# Mutational trials of a nanobody against a lipoyl-binding domain

The target was a lipoyl-binding domain-containing protein from *Rhodoblastus sphagnicola*. Domains of this family typically carry their cofactor on a lysine in an exposed turn. Both the structures and the effects on binding reported here were computed; none was measured.

Target sequence: MAGAGDEVAPLAGSVQSVDVTLGQAVKAGDKIVTIEAMKMKTEVHAHGEGKVVAIAVKAGDSVDTGAVLLTLA

The binder was a nanobody, numbered sequentially along the chain shown, as was the target.

Starting design: QVQLVESGGGLVQAGGSLRLSCAASGYTSSIATMGWFRQAPGKEREGVAAMSFIYDFILYADSVKGRFTISRDKGKNTVYLQMDSLKPEDTATYYCAADRAGLSREEDYQWGQGTQVTVSS

In its modelled pose, the second CDR loop supplied most of the contact. Tyr55 lay across target residues Val8, Pro10, Thr65 and Gly66, while Phe57 and Leu59 covered Pro10, Leu11, Met40 and Thr42. The side chain of Ser52 hydrogen-bonded to the backbone of Pro10, and Ile54 rested on Thr65. Around the target's Met38 gathered Thr33 from the first CDR, Phe37 from the framework, Ala50 from the second CDR and Tyr109 from the third. Each trial below was compared with the working design, meaning the best so far, and replaced it only if its predicted affinity was higher.

Trial 1. The mutation was Gly102Leu, in the third CDR. Gly102 had no side chain to offer, but its backbone shared a hydrogen bond with the backbone of the target's Thr65. Predicted affinity was lower, and the working design stood. Leu102 now lay against Thr65 and binder Glu106 gained contact with Lys39, but the backbone hydrogen bond was gone. A greasy side chain on a partly polar threonine probably did not repay that loss.

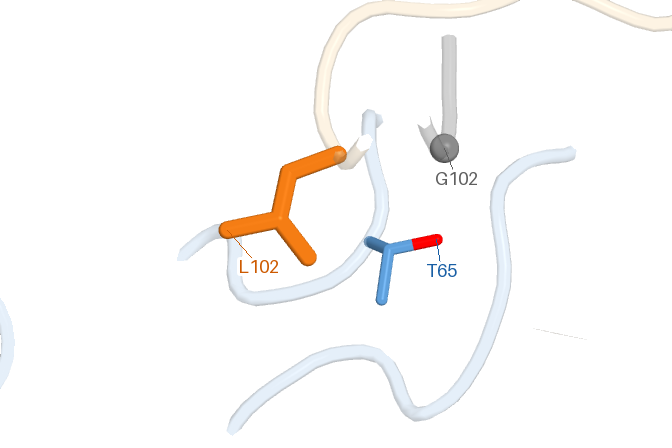
Gly102Leu near target Thr65, with the old side chain in gray, the new one in orange and target residues in blue. Each close-up shows one of several predicted models, with close polar atoms joined by dashes; some don't hold up in repeat predictions, and the text doesn't count them.

Trial 2. Next came Phe57Leu, in the second CDR, where the aromatic ring of Phe57 had covered the target's Pro10, Leu11 and Thr42. The variant's predicted affinity was lower, so Phe57 was kept. Leu57 still met Pro10 and Leu11 but no longer Thr42, and two neighboring contacts disappeared: Ile54 with Thr65 and Ala61 with Met40. The likely reason is size, since leucine is smaller than phenylalanine and covers less surface.

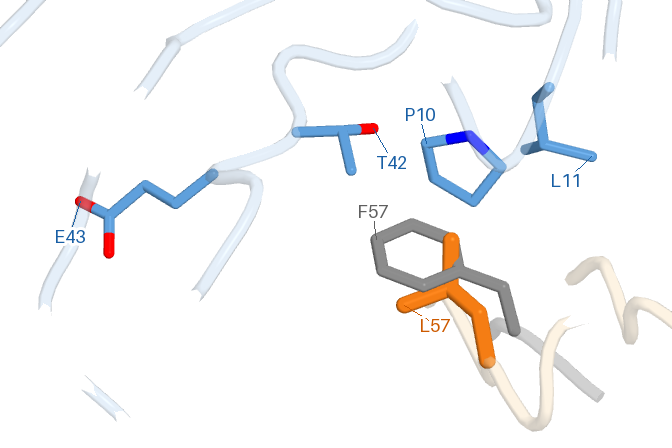
Phe57Leu beside target residues Pro10, Leu11, Thr42 and Glu43.

Trial 3. Two second-CDR residues changed together in Tyr55Phe/Leu59His. Tyr55 had spanned Val8, Pro10, Thr65 and Gly66; Leu59 had packed against Leu11, Met40 and Thr42. Predicted affinity was far lower, and the working design was unchanged. The model could not place this variant reliably, so its contacts cannot be read. Tyr55Phe removes only a hydroxyl, whereas Leu59His puts a polar ring among largely hydrophobic neighbors, which may have been the greater burden. The pair does not settle the matter.

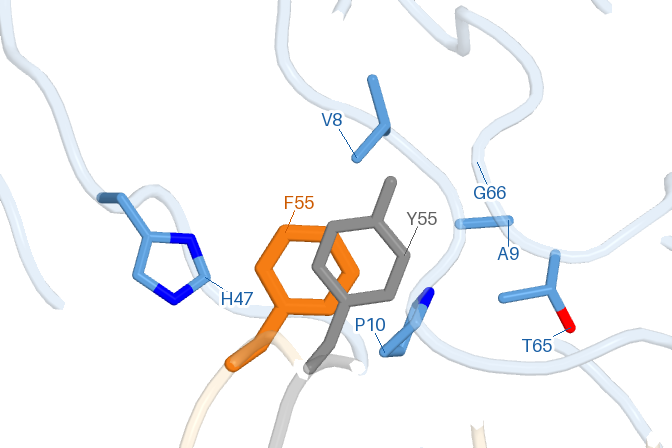
Tyr55Phe with target residues Val8, Ala9, Pro10, His47, Thr65 and Gly66.

Trial 4. Leu59His returned, this time in Leu59His/Gly102Tyr. The working design still had Leu59 on Leu11, Met40 and Thr42, and the backbone of Gly102 bonded to that of Thr65. Again predicted affinity was far lower, and neither mutation was retained. No dependable pose emerged here either. Histidine's polarity at 59 and a large ring in place of glycine at 102 could each have been harmful, and their shares remain unknown.

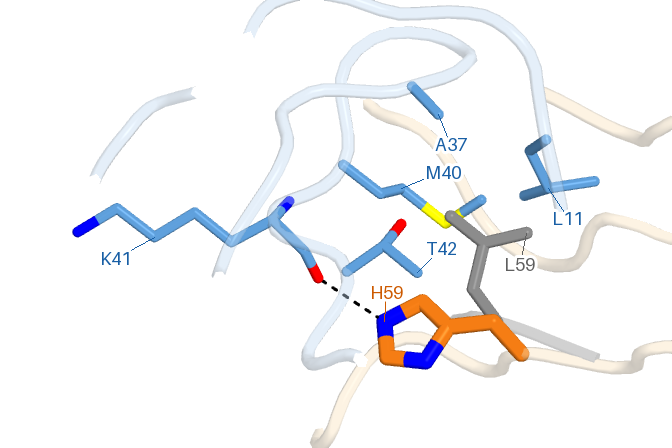
Leu59His facing target residues Leu11, Ala37, Met40, Lys41 and Thr42.

Trial 5. Ser52Gly/Tyr109Arg altered one residue in each of two loops. Ser52 had hydrogen-bonded through its side chain to the backbone of Pro10, and Tyr109 had packed on Met38. Predicted affinity came out lower, leaving the working design in place. Gly52 made no lasting contact with the target, while Arg109 still lay on Met38. Phe57 lost Thr42 and Ala61 lost Met40. Glycine has no side chain with which to replace serine's hydrogen bond, a plausible part of the cost, though the effect of Arg109 was not separated.

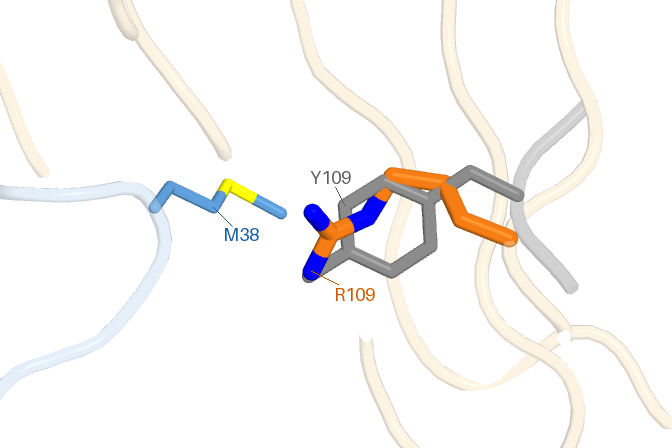
Tyr109Arg at target Met38.

Trial 6. Both mutations in Glu106Asp/Tyr109Ile fell in the third CDR. Glu106 had made only slight contact with the target's Lys39; Tyr109 had rested on Met38. The result was a far lower predicted affinity, and the original pair stayed. The variant had no trustworthy modelled pose. Aspartate keeps the negative charge on a shorter side chain, and isoleucine gives up the aromatic ring, so either change may have weakened the hold on this turn.

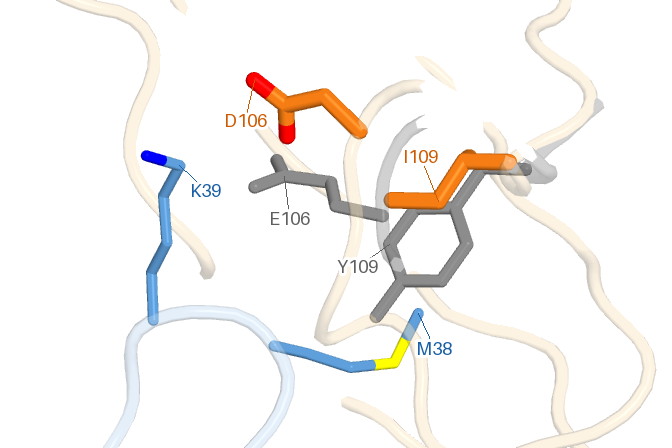
Glu106Asp and Tyr109Ile, with the variant laid onto the earlier design's pose, near target Met38 and Lys39.

Trial 7. Asp56Pro/Asp99Gln replaced two acidic residues, one in the second CDR and one in the third. Asp56 had no lasting contact with the target, and Asp99 only grazed Ala12. Predicted affinity was higher, so both mutations entered the working design. Gln99 now packed on Ala12, while Pro56 still touched nothing steadily. A neutral side chain probably suits the small, nonpolar alanine better than a charged one, but the contacts do not show what Pro56 contributed.

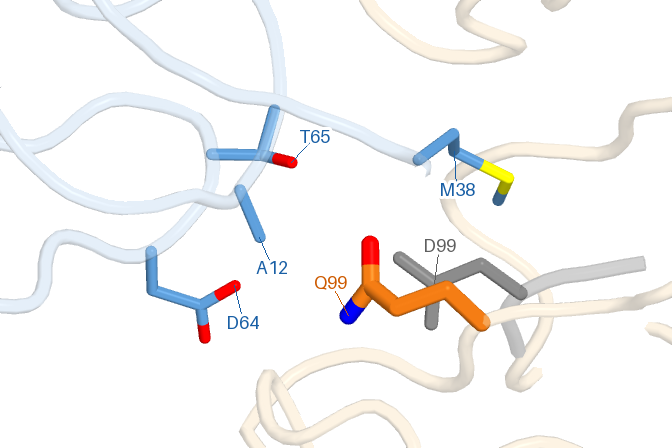
Asp99Gln near target residues Ala12, Met38, Asp64 and Thr65.

Trial 8. In Gly35Trp/Ile54Leu, a glycine at the end of the first CDR became the largest of side chains, and a second-CDR isoleucine became its isomer. Gly35 had lightly touched Met38; Ile54 had packed on Thr65. Predicted affinity was lower, and the working design was retained. Trp35 spread over Ala37, Met38 and Met40, Leu54 held Thr65, and Glu106 reached Met38. Yet Thr33 and Ala50 lost Met38, and Phe37 lost Lys39. The bulky tryptophan may have displaced its neighbors.

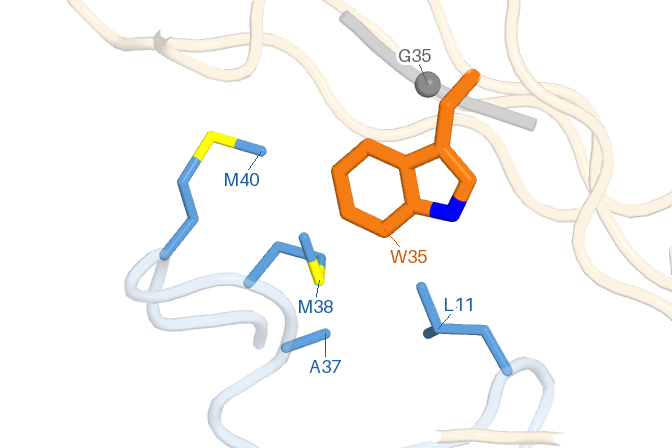
Gly35Trp against target residues Leu11, Ala37, Met38 and Met40.

Trial 9. Thr33Ile/Phe57His joined a first-CDR mutation to a second-CDR one. Thr33 had packed on Met38, and Phe57 on Pro10, Leu11 and Thr42. This combination had lower predicted affinity and was not adopted. The contacts do not explain why: Ile33 touched Leu11 as well as Met38, and His57 kept all three of phenylalanine's neighbors while adding a hydrogen bond to Thr42.

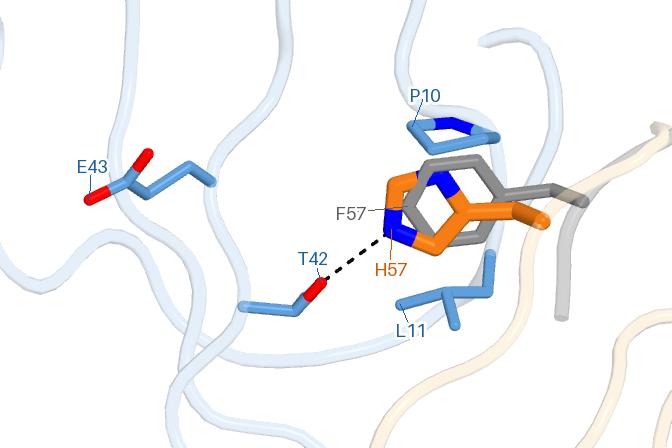
Phe57His, as modelled alongside Thr33Ile, near target residues Pro10, Leu11, Thr42 and Glu43.

Trial 10. Phe57His was then tested alone, with Thr33 intact and Phe57 still covering Pro10, Leu11 and Thr42 in the working design. Predicted affinity was higher, and His57 was carried forward. It packed on Pro10 and hydrogen-bonded to Thr42, while the backbone of Arg45 formed a hydrogen bond to Lys39. A polar ring that can pair with threonine is a likely advantage over phenylalanine. Set beside the previous trial, this result implies that Ile33 had been the costly partner.

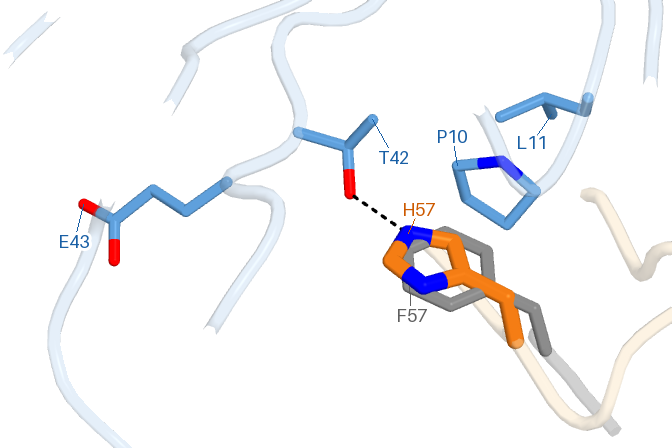
Phe57His as a single mutation near target residues Pro10, Leu11, Thr42 and Glu43.

Trial 11. Ile54Met/Tyr55Lys changed adjacent second-CDR residues. Ile54 had packed on Thr65, and Tyr55 on Val8, Pro10, Thr65 and Gly66. Predicted affinity was far lower, and the mutations were dropped. Met54 had no lasting contact, and Lys55 kept only a faint touch on Val8 and Pro10. New contacts from His57 to Leu11 and from Glu106 to Lys39 did not compensate. A charged, flexible lysine is probably a poor substitute for tyrosine's broad ring on this mostly nonpolar surface.

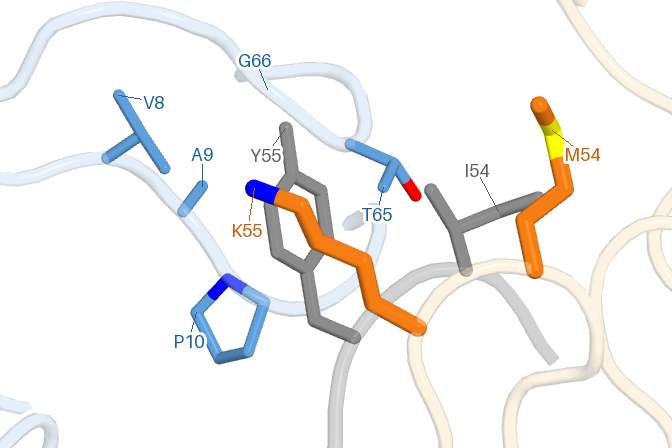
Tyr55Lys and Ile54Met near target residues Val8, Ala9, Pro10, Thr65 and Gly66.

Trial 12. Gln99Met/Ala101Tyr acted on the third CDR. Gln99 was in light contact with Ala12, Met38 and Thr65, whereas Ala101 had no steady contact. Predicted affinity was lower, so Gln99 and Ala101 remained. Tyr101 packed on Thr65, and the side chain of Tyr109 hydrogen-bonded to the backbone of Met38. Against that, Met99 held nothing steadily, Thr33 left Met38, and the Arg45 backbone bond to Lys39 was lost. The added bulk at 101 may have shifted the loop.

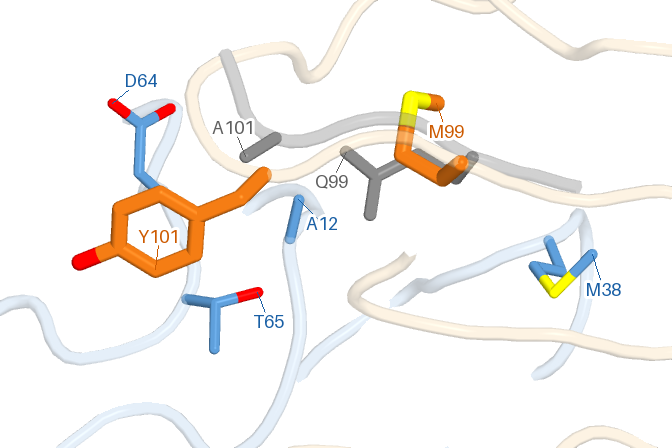
Gln99Met and Ala101Tyr near target residues Ala12, Met38, Asp64 and Thr65.

Trial 13. Gly35Val/Leu59Tyr enlarged two side chains facing the target. Gly35 had brushed Met38, and Leu59 had packed on Leu11, Met40 and Thr42. Predicted affinity fell far below that of the working design, which was kept. The variant could not be positioned with confidence. Crowding is a reasonable suspicion at both sites, but the trial cannot apportion it.

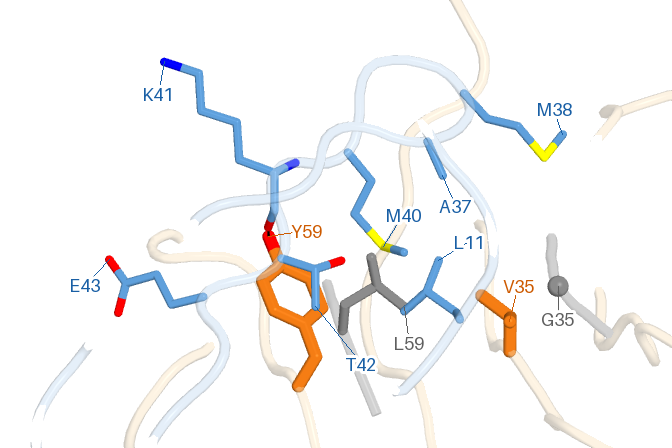
Leu59Tyr and Gly35Val near target residues Leu11, Ala37, Met38, Met40, Lys41, Thr42 and Glu43.

Trial 14. Ser52Arg/Gln99Trp also introduced two large residues. Ser52 had supplied its side-chain hydrogen bond to the Pro10 backbone, and Gln99 its light contacts with Ala12, Met38 and Thr65. Predicted affinity was far lower; serine and glutamine stayed. With no reliable pose to examine, the best inference is that both replacements were too big for closely fitted positions.

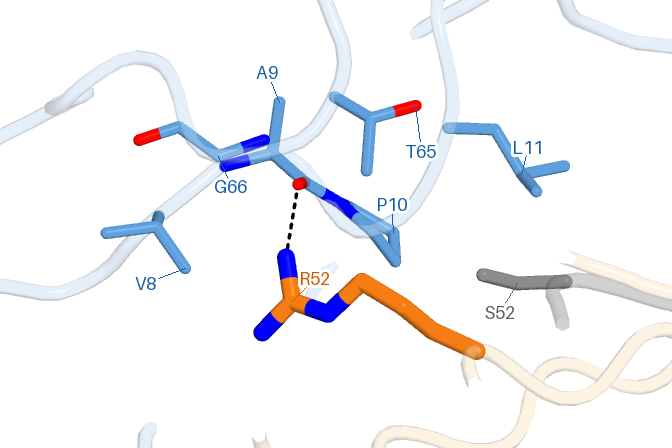
Ser52Arg near target residues Val8, Ala9, Pro10, Leu11, Thr65 and Gly66.

Trial 15. Ala32Ser/Gly35Arg changed the first CDR. Ala32 had just reached Thr65, and Gly35 had just reached Met38. The outcome was again a far lower predicted affinity, with no change to the working design. The modelled complex was too uncertain to interpret. Arginine's length and charge beside Met38 seem a likelier problem than the small step from alanine to serine, though the two were not tested apart.

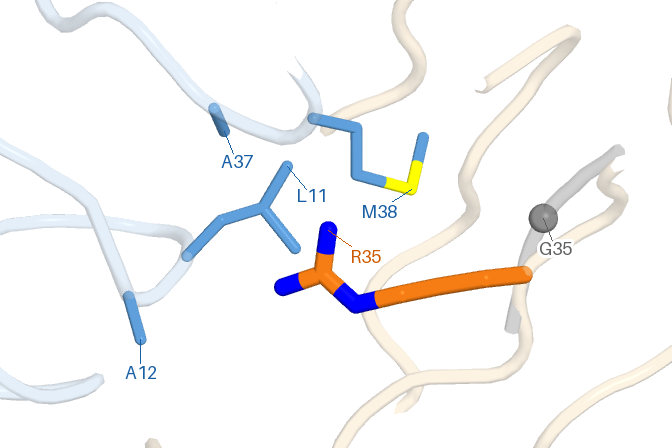
Gly35Arg near target residues Leu11, Ala12, Ala37 and Met38.

Trial 16. Thr33Leu/Gly102Pro paired the first and third CDRs. Thr33 had packed on Met38, while Gly102 lightly touched Asp64. Predicted affinity was far lower, and both original residues were kept. Leu33 covered Leu11 and Met38, and Arg105 formed a salt bridge with Asp64. However, Pro102 made no steady contact, Phe37 lost Lys39, and the salt bridge between Glu106 and Lys39 broke. Losing that charge pairing may account for part of the drop.

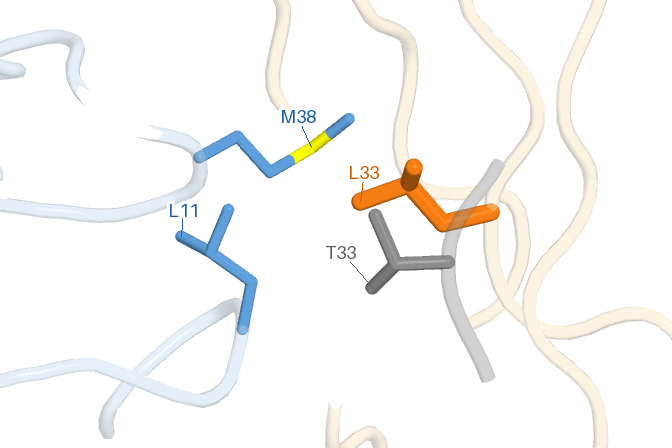
Thr33Leu near target residues Leu11 and Met38.

Trial 17. Ala50Arg stood alone, replacing a small second-CDR residue that had packed on Met38. Predicted affinity was far lower, and Ala50 was retained. The model gave no dependable placement. Since nothing else changed, the loss belongs to this mutation, probably because a long, charged side chain does not fit where alanine sat against methionine.

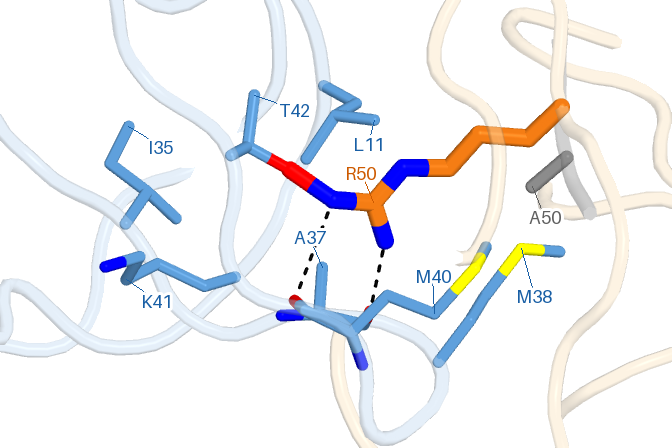
Ala50Arg near target residues Leu11, Ile35, Ala37, Met38, Met40, Lys41 and Thr42.

Trial 18. Thr33Ala/Ser104Gly trimmed one residue in the first CDR and one in the third. Thr33 had packed on Met38, and Ser104 had only grazed Ala12. Predicted affinity was higher, and both mutations joined the working design. Ala33 packed on Leu11, Gly104 lightly touched Ala12 and Asp64, and Ala32 settled on Thr65. Gln99 packed on Ala12 and hydrogen-bonded through its side chain to that residue's backbone, although Arg45 lost its backbone bond to Lys39. Smaller side chains may have let the loops fit more closely; which mutation mattered more is unknown.

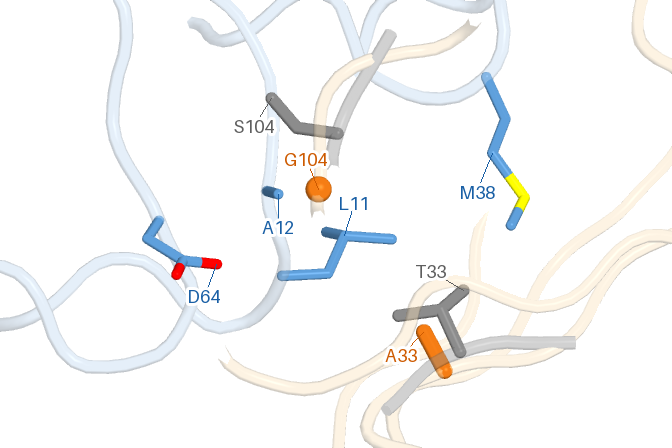
Thr33Ala and Ser104Gly near target residues Leu11, Ala12, Met38 and Asp64.

The design from trial 18 was the best overall, with predicted affinity far higher than that of the starting design. It carried Thr33Ala, Asp56Pro, Phe57His, Asp99Gln and Ser104Gly.

Final design: QVQLVESGGGLVQAGGSLRLSCAASGYTSSIAAMGWFRQAPGKEREGVAAMSFIYPHILYADSVKGRFTISRDKGKNTVYLQMDSLKPEDTATYYCAAQRAGLGREEDYQWGQGTQVTVSS

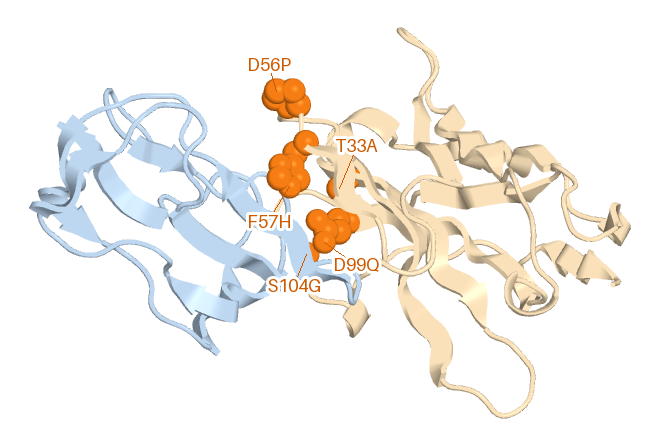
The whole final complex, with the target in pale blue, the binder in pale orange and the side chains that differ from the start as orange spheres.

## What this target wants from a binder

The predictions favor a second CDR that fits closely over Pro10, Leu11, Met40, Thr42 and Thr65. Tyrosine at 55 and leucine at 59 are the safest choices: every variant that changed either had far lower predicted affinity, though always with a second mutation present. At 57, tested alone, histidine surpassed phenylalanine and leucine fell short, which favors an aromatic ring that can also hydrogen-bond to Thr42. Serine at 52 is worth keeping for its bond to the Pro10 backbone, although its replacements were never isolated.

Around Met38, the predictions favor small residues. Arginine at 50 was strongly unfavorable by itself, and tryptophan, valine and arginine at 35 all appeared in losing pairs. At 33, alanine was part of a gain, whereas isoleucine and leucine appeared in losses despite making more contact. Tyrosine at 109 is preferable to the arginine or isoleucine tried there, again with the doubt that attaches to pairs.

In the third CDR, glutamine at 99 suits Ala12, glycine at 102 preserves backbone bonding, and glutamate at 106 can pair with the positive charge of Lys39. What to avoid is bulk or charge forced into tight, nonpolar places, and the assumption that more contact means stronger predicted binding.